The starting design was a 70-residue minibinder modelled against a thioredoxin domain-containing protein from Obtectomera. All structures and changes in binding here came from computation, and none was checked by measurement.

Target: MCSALCHGLKSPARRLANLRVKNISTSIVHNETILVKNNDEFVNKVINNDKAVIVNFHAEWCEPCKILTPKLKELIEPHNNLDLAIVDVEENADLVHTFEVKAVPAVIAIRNGLVVDKFIGLVDTDMINNLIDRMSGKKKDDA

Starting binder: EEYYYALGDSRRVYVPAGNRHATIKFRVGDRERTVDFELLPPPDEDERAEIIFAFDENGDVEVLVRYLDD

The binder's third strand ran along the target's loops, with Asp36, Glu38 and the following loop's Leu40 making backbone hydrogen bonds to target Leu122, Val104 and Lys102. Binder Arg31 and Arg33 formed salt bridges with target Asp126 and Asp124, and the fifth strand lay against target Met127, Ile120 and Lys102.

## Mutant 1: D36N+E38R

Introducing D36N+E38R left predicted binding about steady, so the parent sequence stayed. Both third-strand positions kept their backbone bonds, which need no particular side chain. Arg38 reached target Trp61 but lost glutamate's hydrogen bond to the target Glu63 backbone.

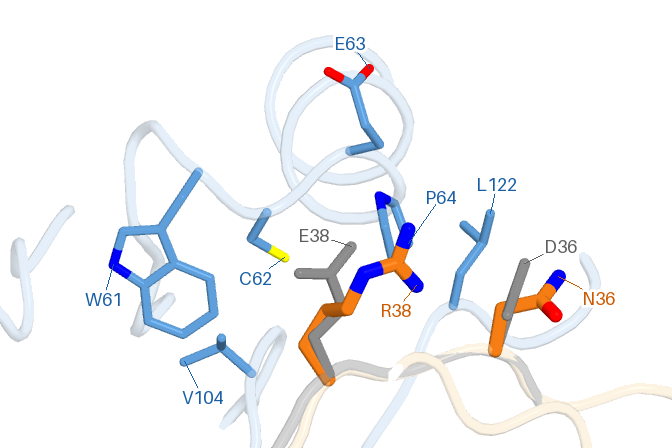
E38R and D36N near target Trp61, Pro64 and Leu122, with old side chains gray, new ones orange and target residues blue. Dashes in these pictures mark polar contacts in a single prediction; the text follows the consensus of the predictions, so the two can differ.

## Mutant 2: D56N+V61P

The call for D56N+V61P was predicted binding up, and this became the parent sequence. Binder Pro61 touched target Met127 as valine had, while fourth-strand position 56 still had no stable contact. The contacts did not explain the gain.

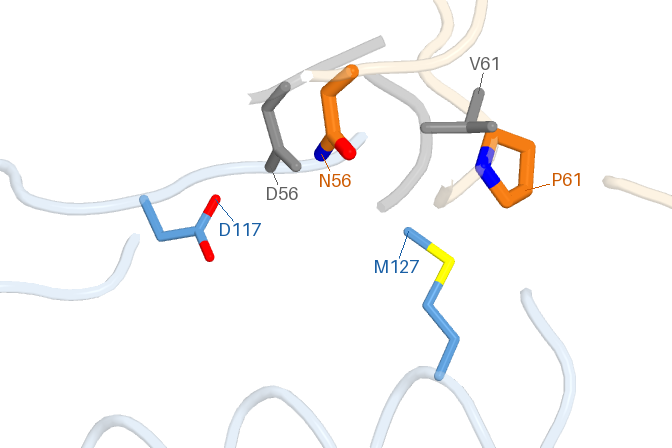
V61P and D56N with target Asp117 and Met127.

## Mutant 3: E38K+V63Y

On this prediction, E38K+V63Y made binding far weaker, with no reliable placement on the target. Binder Val63 had rested against target Ile120, where tyrosine may have been too bulky, though lysine could have contributed.

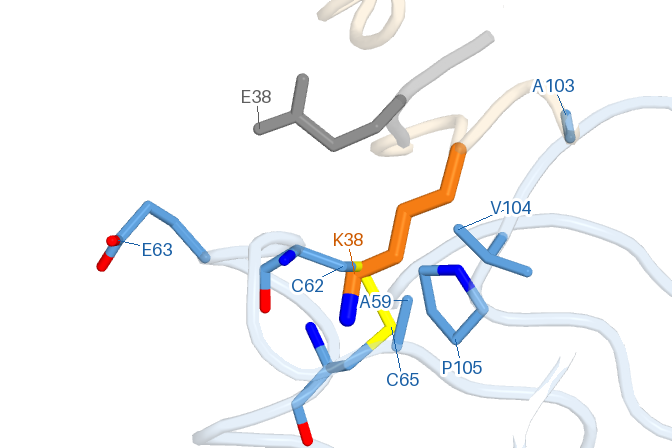
E38K laid onto the parent's pose near target Cys62, Glu63 and Val104.

## Mutant 4: E38D+L40P

In the modelled complex, E38D+L40P sharply reduced affinity and left the pose uncertain. Binder Leu40 had nestled among target Trp61, Val89, Lys102, Ala103 and Val104. Proline lacks both leucine's reach and a backbone NH, a plausible cause, although Asp38 was not tested separately.

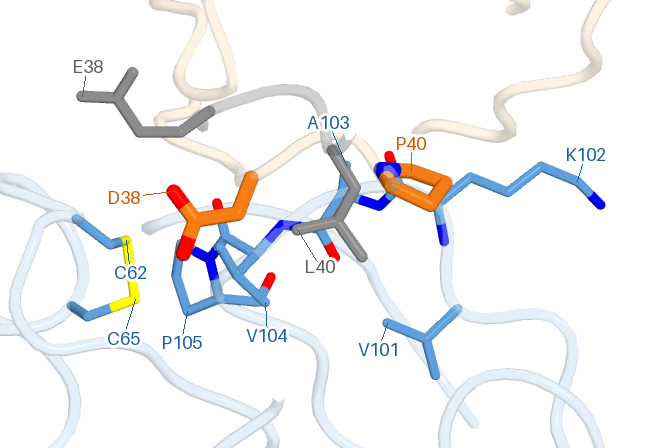
L40P and E38D laid onto the parent's pose near target Cys62, Lys102 and Val104.

## Mutant 5: N19V+Y67R

Introducing N19V+Y67R loosened predicted binding. Binder Val19 lost asparagine's loop contact with target Trp61. Arg67 only grazed target Lys102, where tyrosine had rested, perhaps because like charges repel. Binder Asn56 gained a hydrogen bond to target Asp117, but binder Asp60 also came close to that acid.

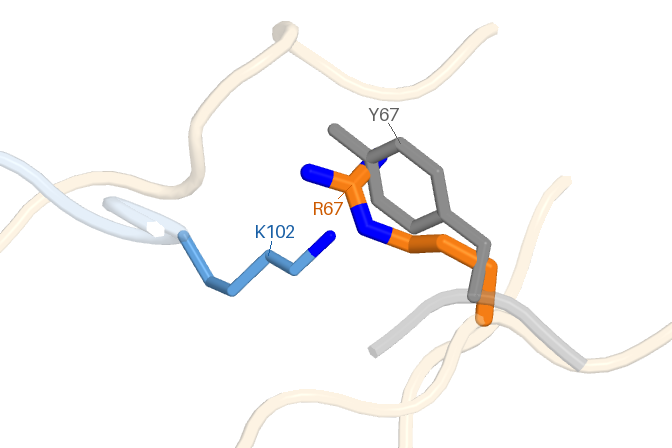
Y67R beside target Lys102, with the old binder laid onto the new pose.

## Mutant 6: F37D+E38A+L40V

The call for F37D+E38A+L40V was predicted binding far down, without a dependable pose. The swaps put a charge where binder Phe37 had met target Ile120 and shortened both side chains facing target Trp61. Lost nonpolar contact was a likely cause.

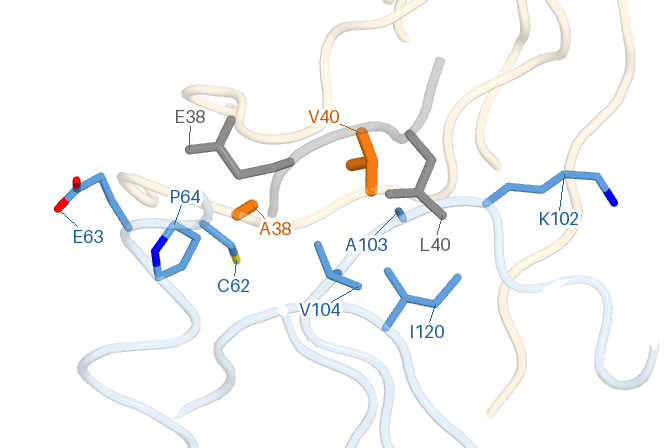
L40V and E38A laid onto the parent's pose near target Pro64, Lys102 and Val104.

## Mutant 7: L40S+P61I+Y67N

On this prediction, L40S+P61I+Y67N made binding much weaker, and no placement was convincing. Small, polar serine seemed ill suited to Leu40's hydrophobic niche, but the residues touching target Met127 and Lys102 from the fifth strand changed too.

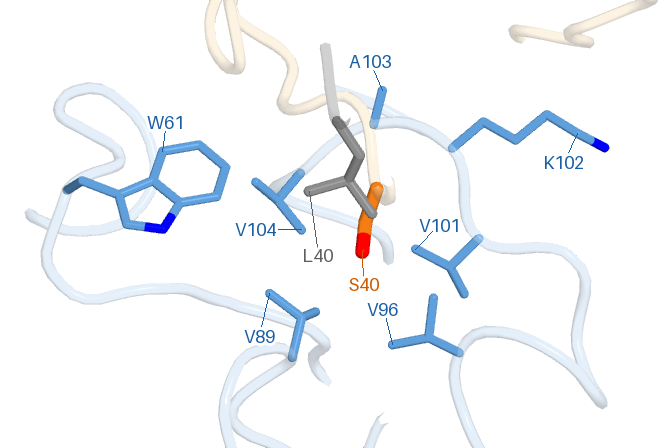
L40S laid onto the parent's pose near target Trp61, Val89 and Val104.

## Mutant 8: E38R+V65Y

In the modelled complex, E38R+V65Y reduced affinity. Both positions kept their contacts, but binder Tyr67 lost target Lys102 and binder His21 lost target Pro64. Since Arg38 had been tolerated in mutant 1, suspicion fell on bulky Tyr65, which may have displaced Tyr67 from the lysine.

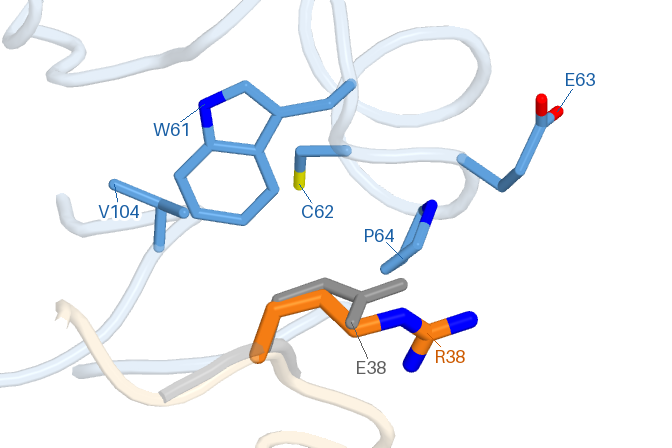
E38R near target Trp61, Cys62 and Pro64.

## Mutant 9: L40P+P61V

Introducing L40P+P61V greatly loosened predicted binding and left no trustworthy pose. Binder Val61 merely restored the starting residue, so the likelier cause was proline replacing Leu40's hydrophobic side chain and disturbing its backbone bond to target Lys102.

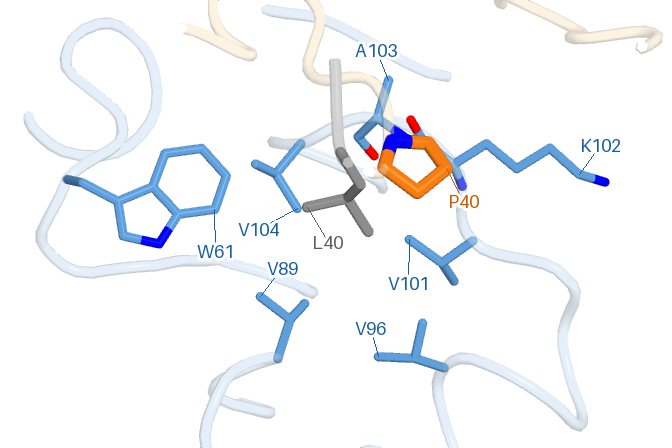
L40P laid onto the parent's pose near target Trp61, Val89 and Lys102.

## Mutant 10: D36L+E38A

The call for D36L+E38A was predicted binding roughly flat, and the parent sequence stayed. Binder Leu36 reproduced aspartate's contacts. Ala38 kept target Trp61 and the backbone bond to Val104 but lost Cys62 and Pro64. New hydrogen bonds from binder Asn56 and Asn58 to target Asp117 may have compensated.

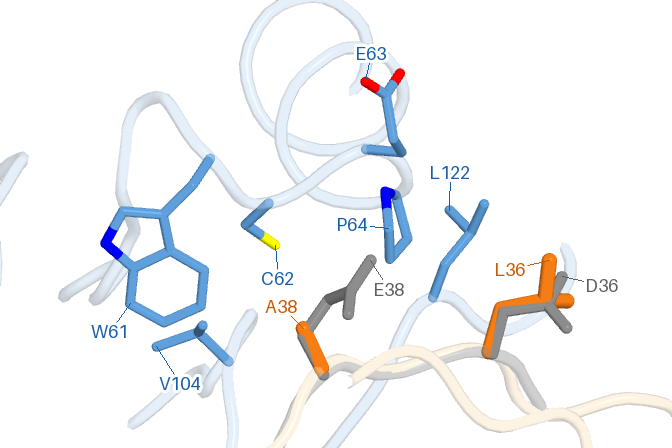
E38A and D36L near target Trp61, Pro64 and Leu122.

## Mutant 11: H21D+L39P

On this prediction, H21D+L39P made binding far weaker, with the placement unresolved. Binder His21 had leaned on target Pro64, a poor partner for a charge. Leu39 had only brushed the target, but proline there may have distorted the backbone between the hydrogen-bonded positions 38 and 40.

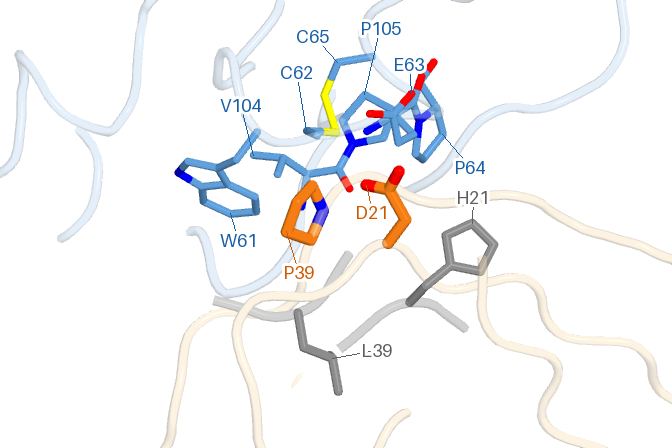
L39P and H21D laid onto the parent's pose near target Trp61, Pro64 and Val104.

## Mutant 12: D36S+V65P

In the modelled complex, D36S+V65P strongly reduced affinity and gave no credible pose. Binder position 36 had already accepted asparagine and leucine. That pointed tentatively to Pro65, which may have disrupted the fifth strand where valine met target Lys102.

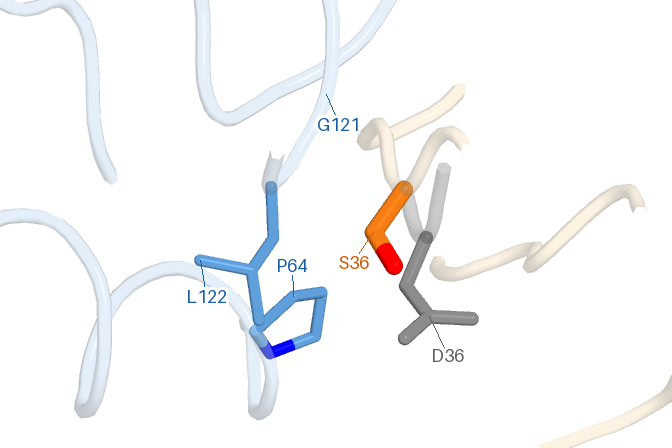
D36S laid onto the parent's pose near target Pro64, Gly121 and Leu122.

## Mutant 13: F37I+L40I

Introducing F37I+L40I loosened predicted binding greatly, leaving the pose in doubt. Both swaps stayed hydrophobic, suggesting that shape mattered. Isoleucine branches near the backbone and may have fitted poorly against target Ile120, in the niche beside target Trp61, or both.

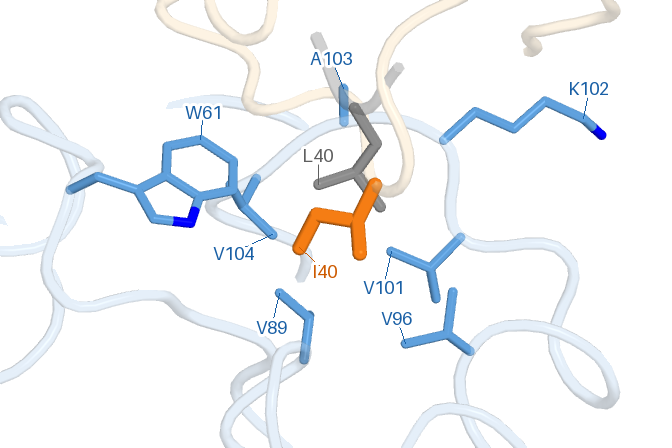
L40I laid onto the parent's pose near target Trp61, Val89 and Val104.

## Mutant 14: D9E+D60N

The call for D9E+D60N was predicted binding up, and it became the parent sequence. Binder Asp60 had touched target Met127, whereas Asn60 hydrogen-bonded to target Asp117 and the Lys118 backbone and lay against Phe119. Replacing an acid with a hydrogen-bond donor near Asp117 probably helped. Loop position 9 had no stable contact, though its effect was not isolated.

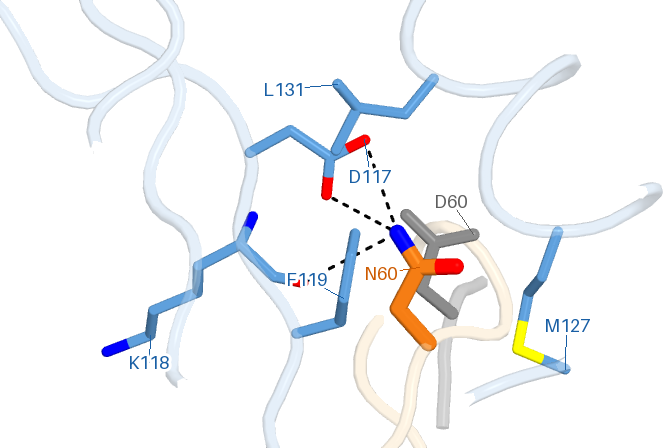
D60N near target Asp117, Lys118 and Phe119, with the old binder laid onto the new pose.

## Mutant 15: E38V+A54R

On this prediction, E38V+A54R made binding weaker. Binder Val38 gained target Trp61 but gave up the hydrogen bond to the Glu63 backbone, while binder Arg20 and His21 lost their target contacts. Fourth-strand Arg54 formed no lasting contact, and the two swaps' effects could not be separated.

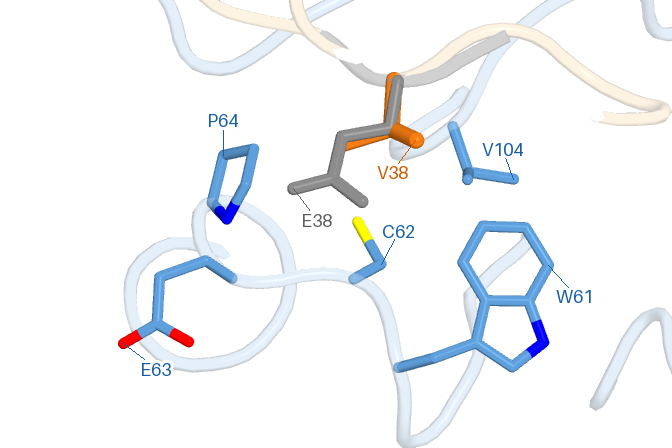
E38V near target Trp61, Glu63 and Pro64.

## Mutant 16: A22L+E38V+D46A

In the modelled complex, A22L+E38V+D46A enhanced affinity and was carried forward. Val38 made the same contacts as in mutant 15, so the accompanying swaps evidently mattered. Neither second-strand Leu22 nor loop Ala46 held a target contact, suggesting an indirect effect. Binder Leu40 gained target Val101, Lys102 and Ala103 while losing Val89, and binder Phe37 left target Ile120.

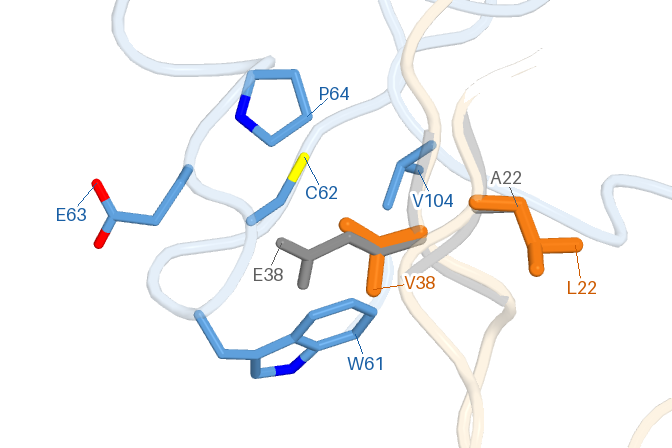
E38V and A22L with target Trp61, Cys62 and Pro64.

## Mutant 17: T34R+I51V

Introducing T34R+I51V loosened predicted binding. Third-strand Arg34 skimmed target Leu122 and Val123 as threonine had, and fourth-strand position 51 still had no stable contact. The contacts offered no explanation.

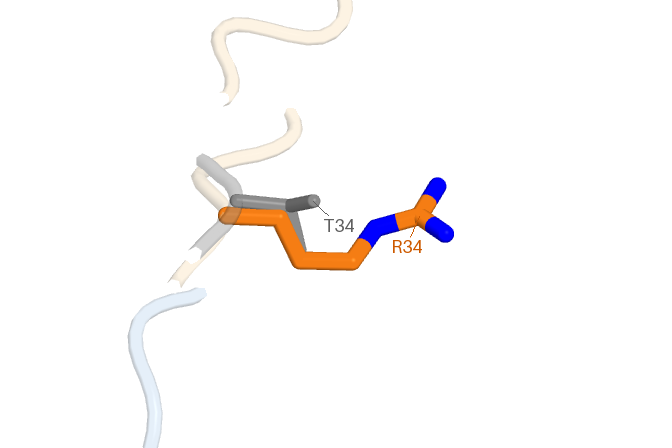
T34R, with no target residue close enough to be drawn.

## Mutant 18: V35T+L39A

The call for V35T+L39A was predicted binding up, and both swaps were kept. Binder Val35 had lain against target Gly121 and Val123, whereas threonine, similar in shape but bearing a hydroxyl, hydrogen-bonded to the target Ile120 backbone. That bond plausibly helped, though Ala39, as peripheral as leucine had been, may have contributed.

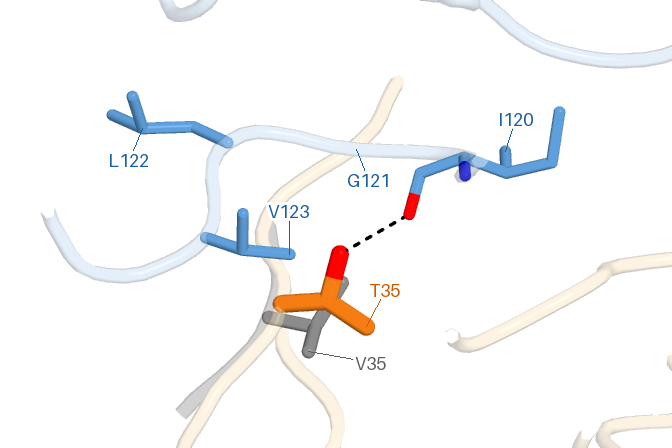
V35T near target Ile120, Gly121 and Val123.

## The resulting design

Mutant 18 was the best overall, carrying D9E+A22L+V35T+E38V+L39A+D46A+D56N+D60N+V61P. Its predicted binding was far better than the start's, with a confidently modelled interface.

Final binder: EEYYYALGESRRVYVPAGNRHLTIKFRVGDRERTTDFVALPPPDEAERAEIIFAFNENGNPEVLVRYLDD

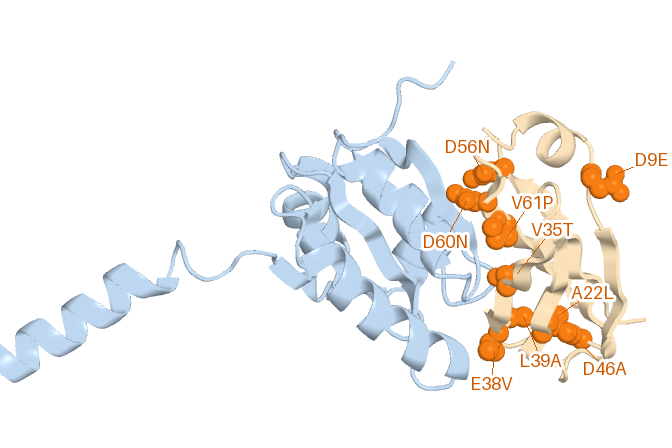
The final complex, with the target pale blue, the binder pale orange and side chains differing from the start as orange spheres.

## What the target wanted

The predictions favored a binder strand and loop whose backbone bonded to target Leu122, Val104 and Lys102 through positions 36, 38 and 40. Positions 36 and 38 accepted varied side chains. Leucine was preferred at 40, in the hydrophobic niche beside target Trp61: every mutant replacing it fared far worse, though always with other swaps. Phe37 also seemed worth keeping.

Along target Asp117 to Ile120, the predictions favored neutral hydrogen-bonding side chains, namely binder Asn56, Asn58, Asn60 and Thr35, with Pro61 against target Phe119 and Val123. Compact valines suited binder positions 63 and 65. Binder Arg31, Arg33 and Glu62 supplied opposite charges for target Asp126, Asp124 and Lys118.

The combined swaps suggested avoiding proline at binder 39, 40 or 65, tyrosine at 63 or 65, acids at 21, 37 or 60, and a positive charge at 67 beside target Lys102.